Q: What is the target?

A: It is a predicted transcriptional regulator from Methanobacteriaceae, or possibly one domain of it. The site spans helices, strands and a loop.

Q: Here is the target's sequence: MKSECACPIDKAVVLFNKKWTIQLIRDMFFGKKQFKEFQEDKPDLSNKVLSQRLKELENNGLVEKKVLNTTPISSEYHLTEYGKKLNRVIYELAVFILDESDFVEYKDEEVKNQIKNNFKQALNI

And here is the starting design, an 89-residue minibinder: SNVMTPEIKAKLAEIKKEAEAAKAKSKDPEEKKLLQNLIGLADLAMAAKDKNDAKATVYEMKLIMEDRPEMQTPTTLKIVAKMSDVLAD

Modelled complex:
Amino acid sequence: MKSECACPIDKAVVLFNKKWTIQLIRDMFFGKKQFKEFQEDKPDLSNKVLSQRLKELENNGLVEKKVLNTTPISSEYHLTEYGKKLNRVIYELAVFILDESDFVEYKDEEVKNQIKNNFKQALNI
Amino acid sequence: SNVMTPEIKAKLAEIKKEAEAAKAKSKDPEEKKLLQNLIGLADLAMAAKDKNDAKATVYEMKLIMEDRPEMQTPTTLKIVAKMSDVLAD
């Protein structure tokens, strides 16, 4: 009788199984805040999909939207205190690829260490 | 195409003038404030590097308005929708 206790990975999959979700969280750790900034390196990310992902992140308590009294008015998206606890999840995803994969762009140990250090700094680890 | 053509910019300029006229006629201080924001939005859209950038700029305003009923008058919704429509093609 396992229906009473869902696997925590299943909860995580519901949250992270959509395209762009993890990349948006990464981008916010790296200092991106504005709607257009999230699209700069993602040519296939439509306005509709981006707004849906941001709304899902808000609804899940990981992200908060802050409306700024600029001219014209604008908004920023920030990780909540809960969302910031994903820092180690983001780091372990990166480290798995850096240390355990055969991608040619990560074979140089100095390059790997530079990337690890950039992530540690952005993630406050 | 993803190009901000002179024709698209001219249509946005017409919408800007519509917002200016609506601001002059409005008796609601909050509507006037939002119309001033939409005038600035039209300027940002016309100055955008390409159509996708302009679309994202206008879309962000729509998302802000969506959660704020005080920003949703028939006039303000019409003006934002017109900007979206000009950029949709």

How do they meet?

A: The binder's second helix lies against Pro72 and Ile73 in the target's loop. Its third helix reaches the target's helical residues Phe35, Lys36, Asn47 and Ser51, and strand residues Ser74 and Ser75. All structures and binding effects are computed rather than measured, so they may be mistaken. Each mutant is compared with the parent, the best design so far.

Q: What does Asn37Gln do in the second helix?

A: It scores far below the parent. Asn37 touches the target's Pro72 and Ile73 and hydrogen-bonds to the Ile73 backbone. The mutant has no reliable binding geometry, so it is only a guess that the longer amide fits poorly in these surroundings.

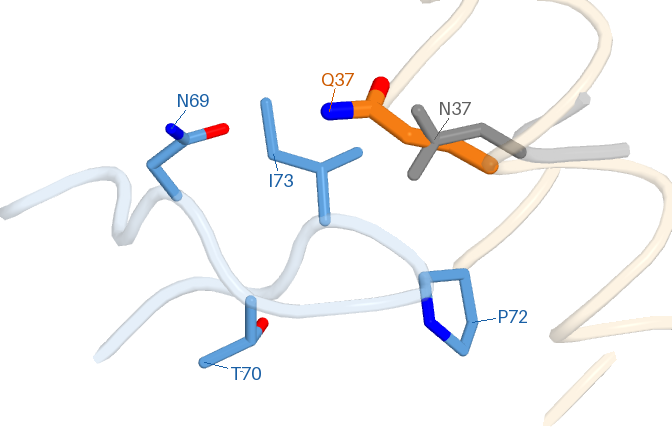
Asn37Gln overlaid on the parent's pose near the target's Pro72 and Ile73, with the old side chain gray, the new one orange and target residues blue. These views use one predicted model apiece and draw its polar contacts as dashes; the description keeps to bonds found in a majority of the models.

Q: And Tyr59Pro, in the third helix?

A: It is predicted to destabilize the complex severely. Tyr59 rests against the target's Phe35 and Asn47 and hydrogen-bonds to Ser51. The mutant cannot be placed with confidence, plausibly because proline both removes the aromatic ring and disrupts the helix.

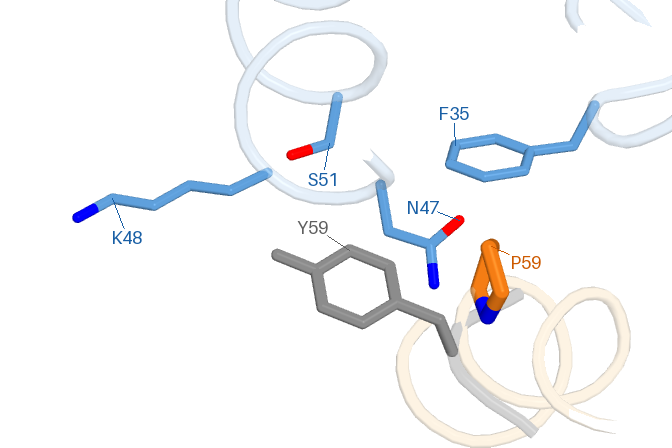
Tyr59Pro overlaid on the parent's pose near the target's Phe35, Asn47 and Ser51.

Q: How does Ile64Ser fare on the same helix?

A: The calculation strongly disfavors it. Ile64 covers the target's Ile73, Ser74 and Ser75, a patch that small, polar serine probably cannot fill. No dependable arrangement emerges.

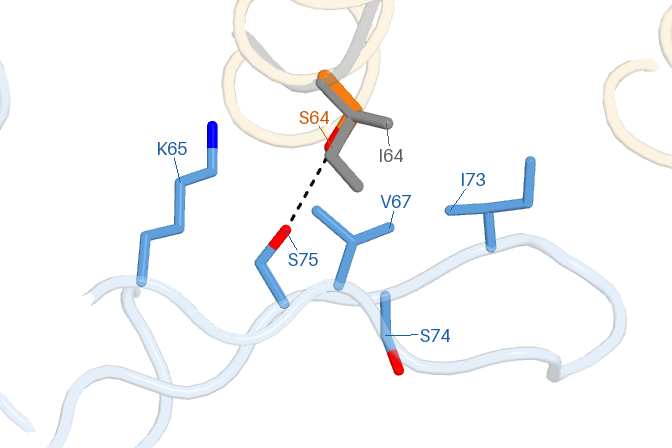
Ile64Ser beside the target's Val67, Ile73, Ser74 and Ser75.

Q: What about Lys25Glu, in the first helix?

A: It scores about level with the parent, which stays. Neither side chain makes lasting contact with the target, which may be why reversing the charge matters little. Elsewhere, the binder's Met61 loses touch with the target's Ile73.

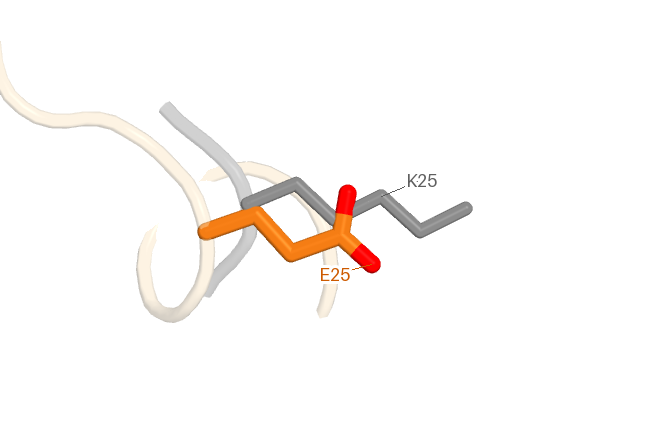
Lys25Glu, with no target residue close enough to draw.

Q: What happens with Gly40Ala, in the second helix?

A: It outperforms the parent in silico and replaces it. Gly40 only grazes the target's Pro72, whereas alanine nestles against Thr71 and Pro72. The methyl group likely fills a small gap, and alanine also suits a helix better.

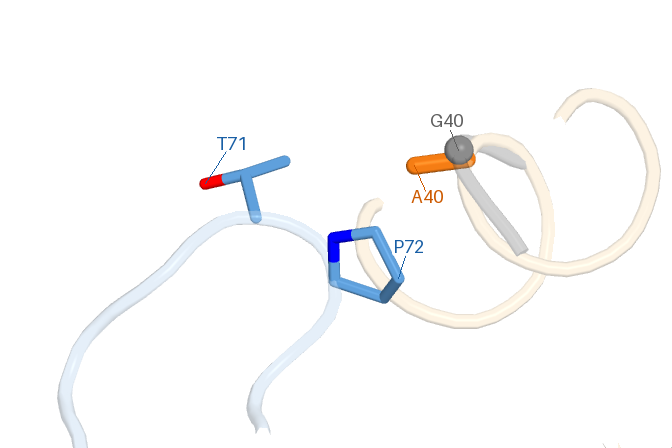
Gly40Ala beside the target's Thr71 and Pro72.

Q: And Leu44Asn together with Ile64Val?

A: The pair is expected to reduce affinity. Asn44, in the second helix, still meets the target's Pro72, though with a polar group. Val64 keeps Ile73 but no longer reaches Ser74 or Ser75. The binder also loses a Glu60 hydrogen bond to Ser75 and the Met61 contact with Ile73. This mutant cannot apportion the blame.

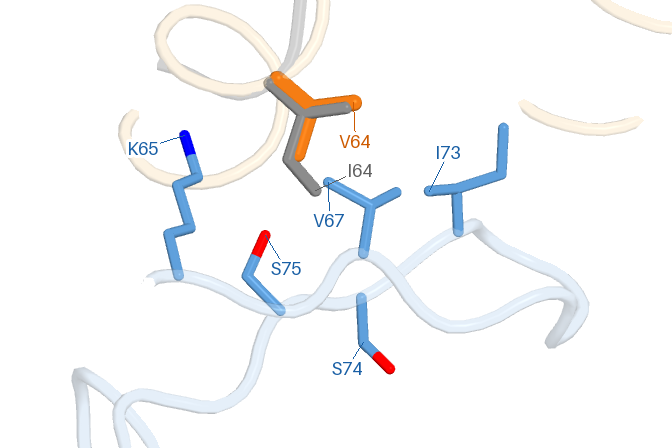
Ile64Val beside the target's Ile73, Ser74 and Ser75.

Q: What does Glu60Ile do in the third helix?

A: It underperforms badly in silico. Glu60 lies against the target's Phe35 and hydrogen-bonds to the backbone and side chain of Ser75. Isoleucine's side chain cannot form such bonds, which may explain why no trustworthy pose appears.

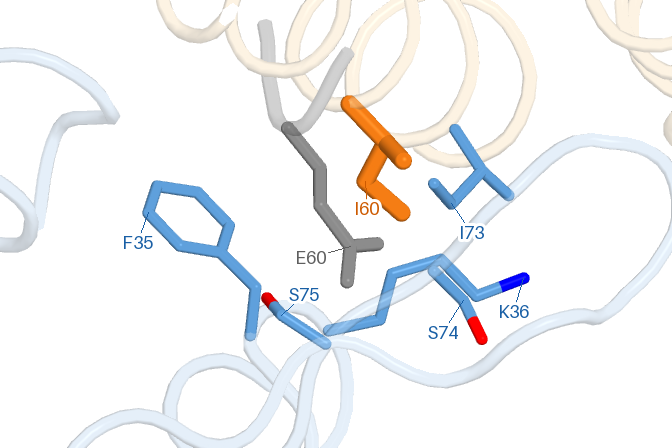
Glu60Ile overlaid on the parent's pose near the target's Phe35 and Ser75.

Q: How about Leu44Tyr with Asp53Pro?

A: This mutant scores below the parent. Tyr44 trades leucine's contact with the target's Pro72 for a hydrogen bond to Lys36. Pro53, in the third helix, gives up aspartate's salt bridge to that lysine. The binder's Glu60 gains contact with Ser74 but loses a hydrogen bond to Ser75, while Ala40 leaves Thr71 and Ile64 leaves Ser75. Either substitution could be responsible.

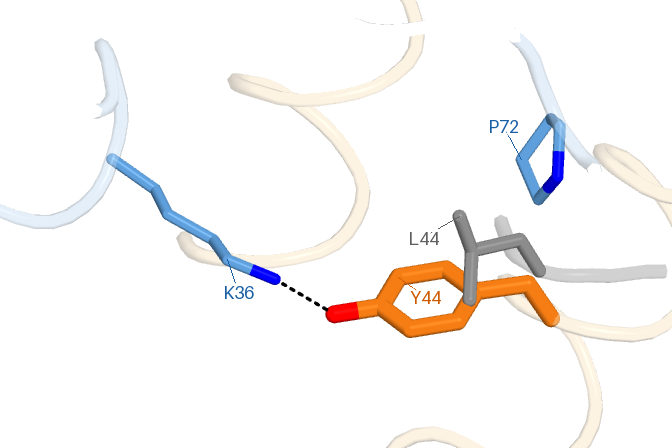
Leu44Tyr beside the target's Lys36 and Pro72.

Q: And Glu60Leu?

A: A large drop in affinity is predicted. As with isoleucine, the binding mode is uncertain. A nonpolar side chain might suit the target's Phe35, but it apparently cannot replace the hydrogen bonds to Ser75.

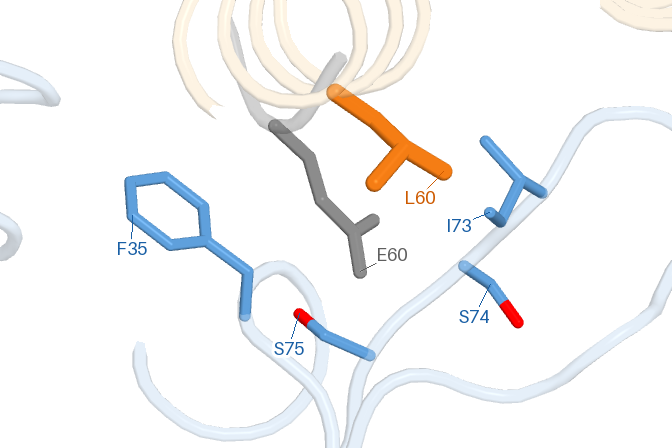
Glu60Leu overlaid on the parent's pose near the target's Phe35 and Ser75.

Q: What about Glu60Asp?

A: The calculation favors it, and it becomes the parent. Aspartate keeps glutamate's contact with the target's Phe35 and its hydrogen bonds to Ser75, while the binder's Ile64 now also reaches Val67. The shorter carboxylate may let the helix sit closer.

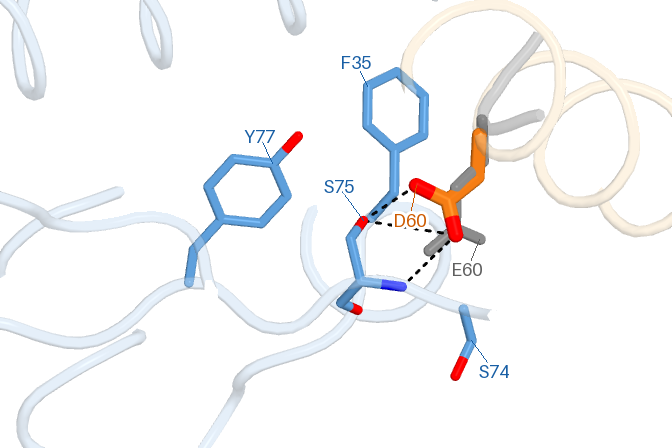
Glu60Asp beside the target's Phe35, Ser75 and Tyr77.

Q: How do Asn37Ser and Tyr59Glu fare together?

A: They are predicted to destabilize the complex. Ser37 preserves asparagine's contacts, including the bond to the target's Ile73 backbone. Glu59 still touches Phe35 and gains a hydrogen bond to Ser51, which tyrosine no longer makes in this parent, but loses Asn47. The binder's Leu63 adds a backbone hydrogen bond to Lys65. Losing the ring may outweigh these gains, though neither substitution is isolated.

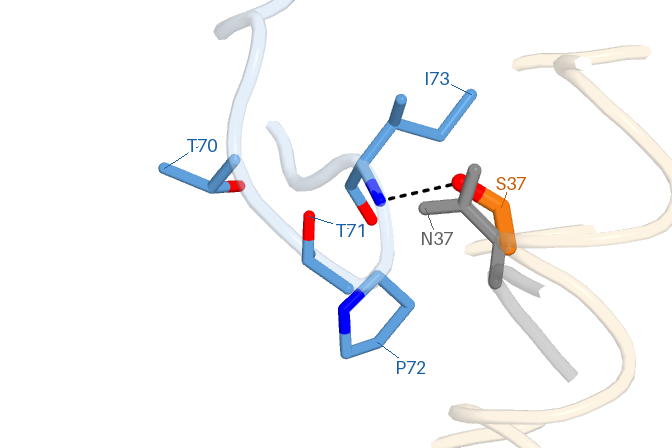
Asn37Ser beside the target's Pro72 and Ile73.

Q: And Leu41Met with Asp60Ser?

A: The mutant scores far below the parent. Met41, in the second helix, touches the target's Pro72 as leucine does. Ser60 loses the hydrogen bonds to Ser75 and only brushes Phe35, and the binder's Ile64 and Arg68 part from Val67. The missing carboxylate is the likelier cause, given the other mutants at 60, but methionine may contribute.

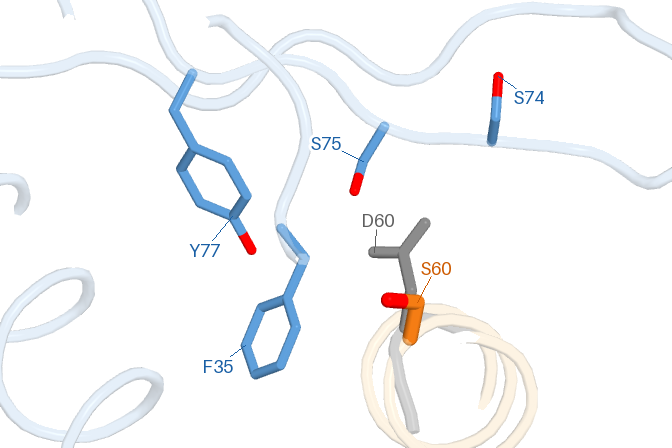
Asp60Ser beside the target's Phe35 and Ser75.

Q: What do Lys55Phe and Ile64Gly do?

A: They are expected to reduce affinity sharply, and the binder shifts position. Phe55, in the third helix, settles against the target's Phe35 and Asn47, where lysine only skims Asn47. The binder's Asn52 gains Gln39 and Asn47, and Tyr59 gains Ser51. However, Gly64 retains only faint contact with Val67 and Ile73, Asn37 loses Pro72 and its bond to Ile73, and Ala40 loses Thr71. Gains on the target's helices seem not to offset losses along its loop and strands.

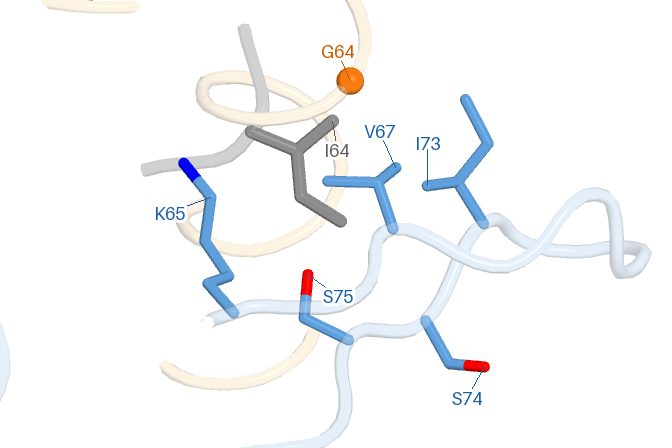
Ile64Gly beside the target's Val67, Ile73, Ser74 and Ser75.

Q: What about Leu41Gln?

A: It underperforms the parent in silico. Both side chains touch the target's Pro72, so the contacts alone do not explain this. Proline's nonpolar ring may prefer leucine to an amide.

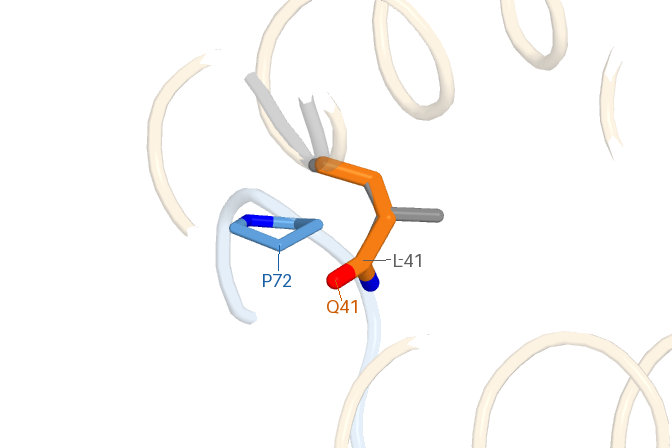
Leu41Gln beside the target's Pro72.

Q: And Ile64Val on its own?

A: It is disfavored by the calculation. Valine keeps the target's Val67 and Ile73 but falls short of Ser74 and Ser75, and the binder's Asn37 loses Pro72. Even one carbon fewer seems to leave this patch underfilled.

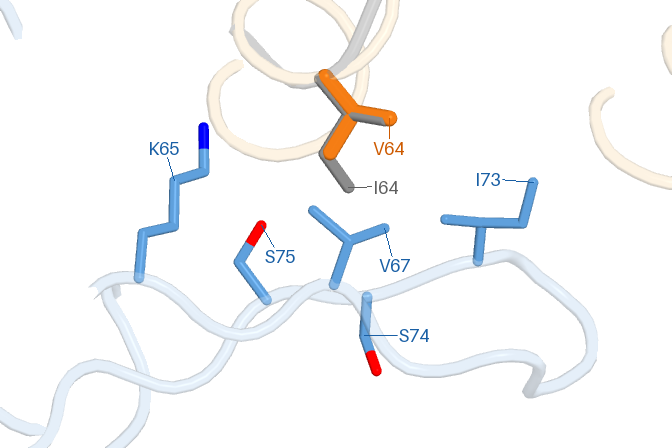
Ile64Val beside the target's Val67, Ile73, Ser74 and Ser75.

Q: How does Asn37Gln fare with Met61Tyr?

A: The pair is expected to enhance affinity and is carried forward. Gln37 keeps the target's Pro72 and the hydrogen bond to the Ile73 backbone, but otherwise loses contact with Ile73. Tyr61, in the third helix, covers Pro72 as well as the Ile73 that methionine touches. Lys49, in a binder loop, gains a salt bridge to the target's Glu40. Since Asn37Gln alone scores poorly in the starting design, its effect appears to depend on context. Tyr61, Ala40 or Asp60 could make the difference, and neither new substitution can take sole credit.

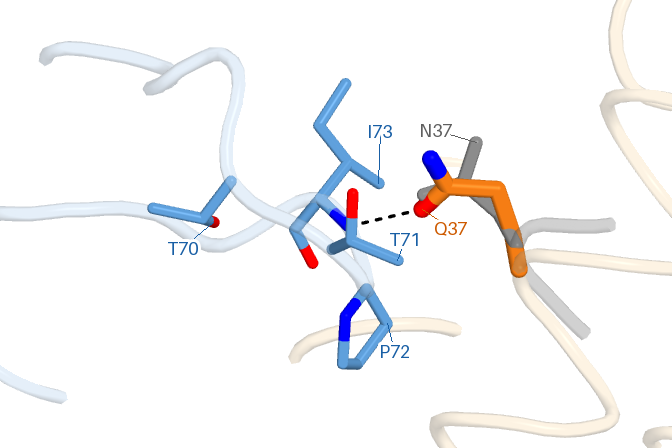
Asn37Gln beside the target's Thr71, Pro72 and Ile73.

Q: Which design is best overall?

A: That mutant, which carries Asn37Gln, Gly40Ala, Glu60Asp and Met61Tyr. It scores far above the starting design, with a confidently predicted interface.

Its sequence is: SNVMTPEIKAKLAEIKKEAEAAKAKSKDPEEKKLLQQLIALADLAMAAKDKNDAKATVYDYKLIMEDRPEMQTPTTLKIVAKMSDVLAD

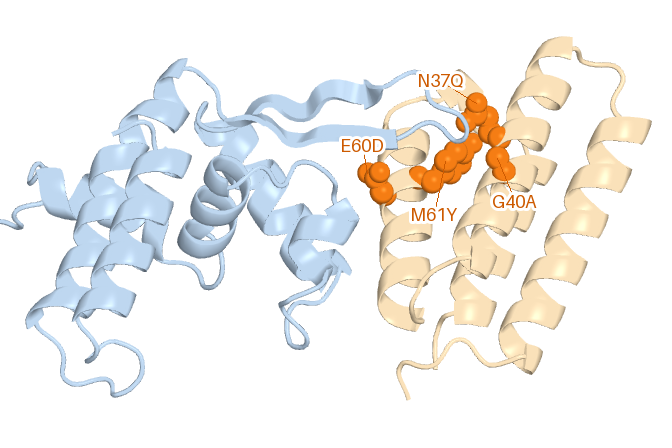
The whole final complex, with the target pale blue, the binder pale orange and side chains that differ from the start as orange spheres.

Q: What does this target want from a binder?

A: The predictions favor a carboxylate at binder position 60 to hydrogen-bond with the target's Ser75, preferably aspartate, and isoleucine at 64 to span Val67 and Ile73 through Ser75. Around the target's Thr71 and Pro72, they favor close nonpolar contact from alanine at 40, leucine at 41 and probably leucine at 44.

The best designs keep a polar side chain at 37 bonded to the target's Ile73 backbone, and tyrosine at 59 against Phe35 and Asn47. Glutamine at 37 is favored only in the design that also has tyrosine at 61.

The predictions argue against losing the carboxylate at 60, shrinking 64, placing glutamine at 41 or putting proline in the third helix. In these models, new contacts elsewhere do not make up for a loosened hold on the target's loop and strands.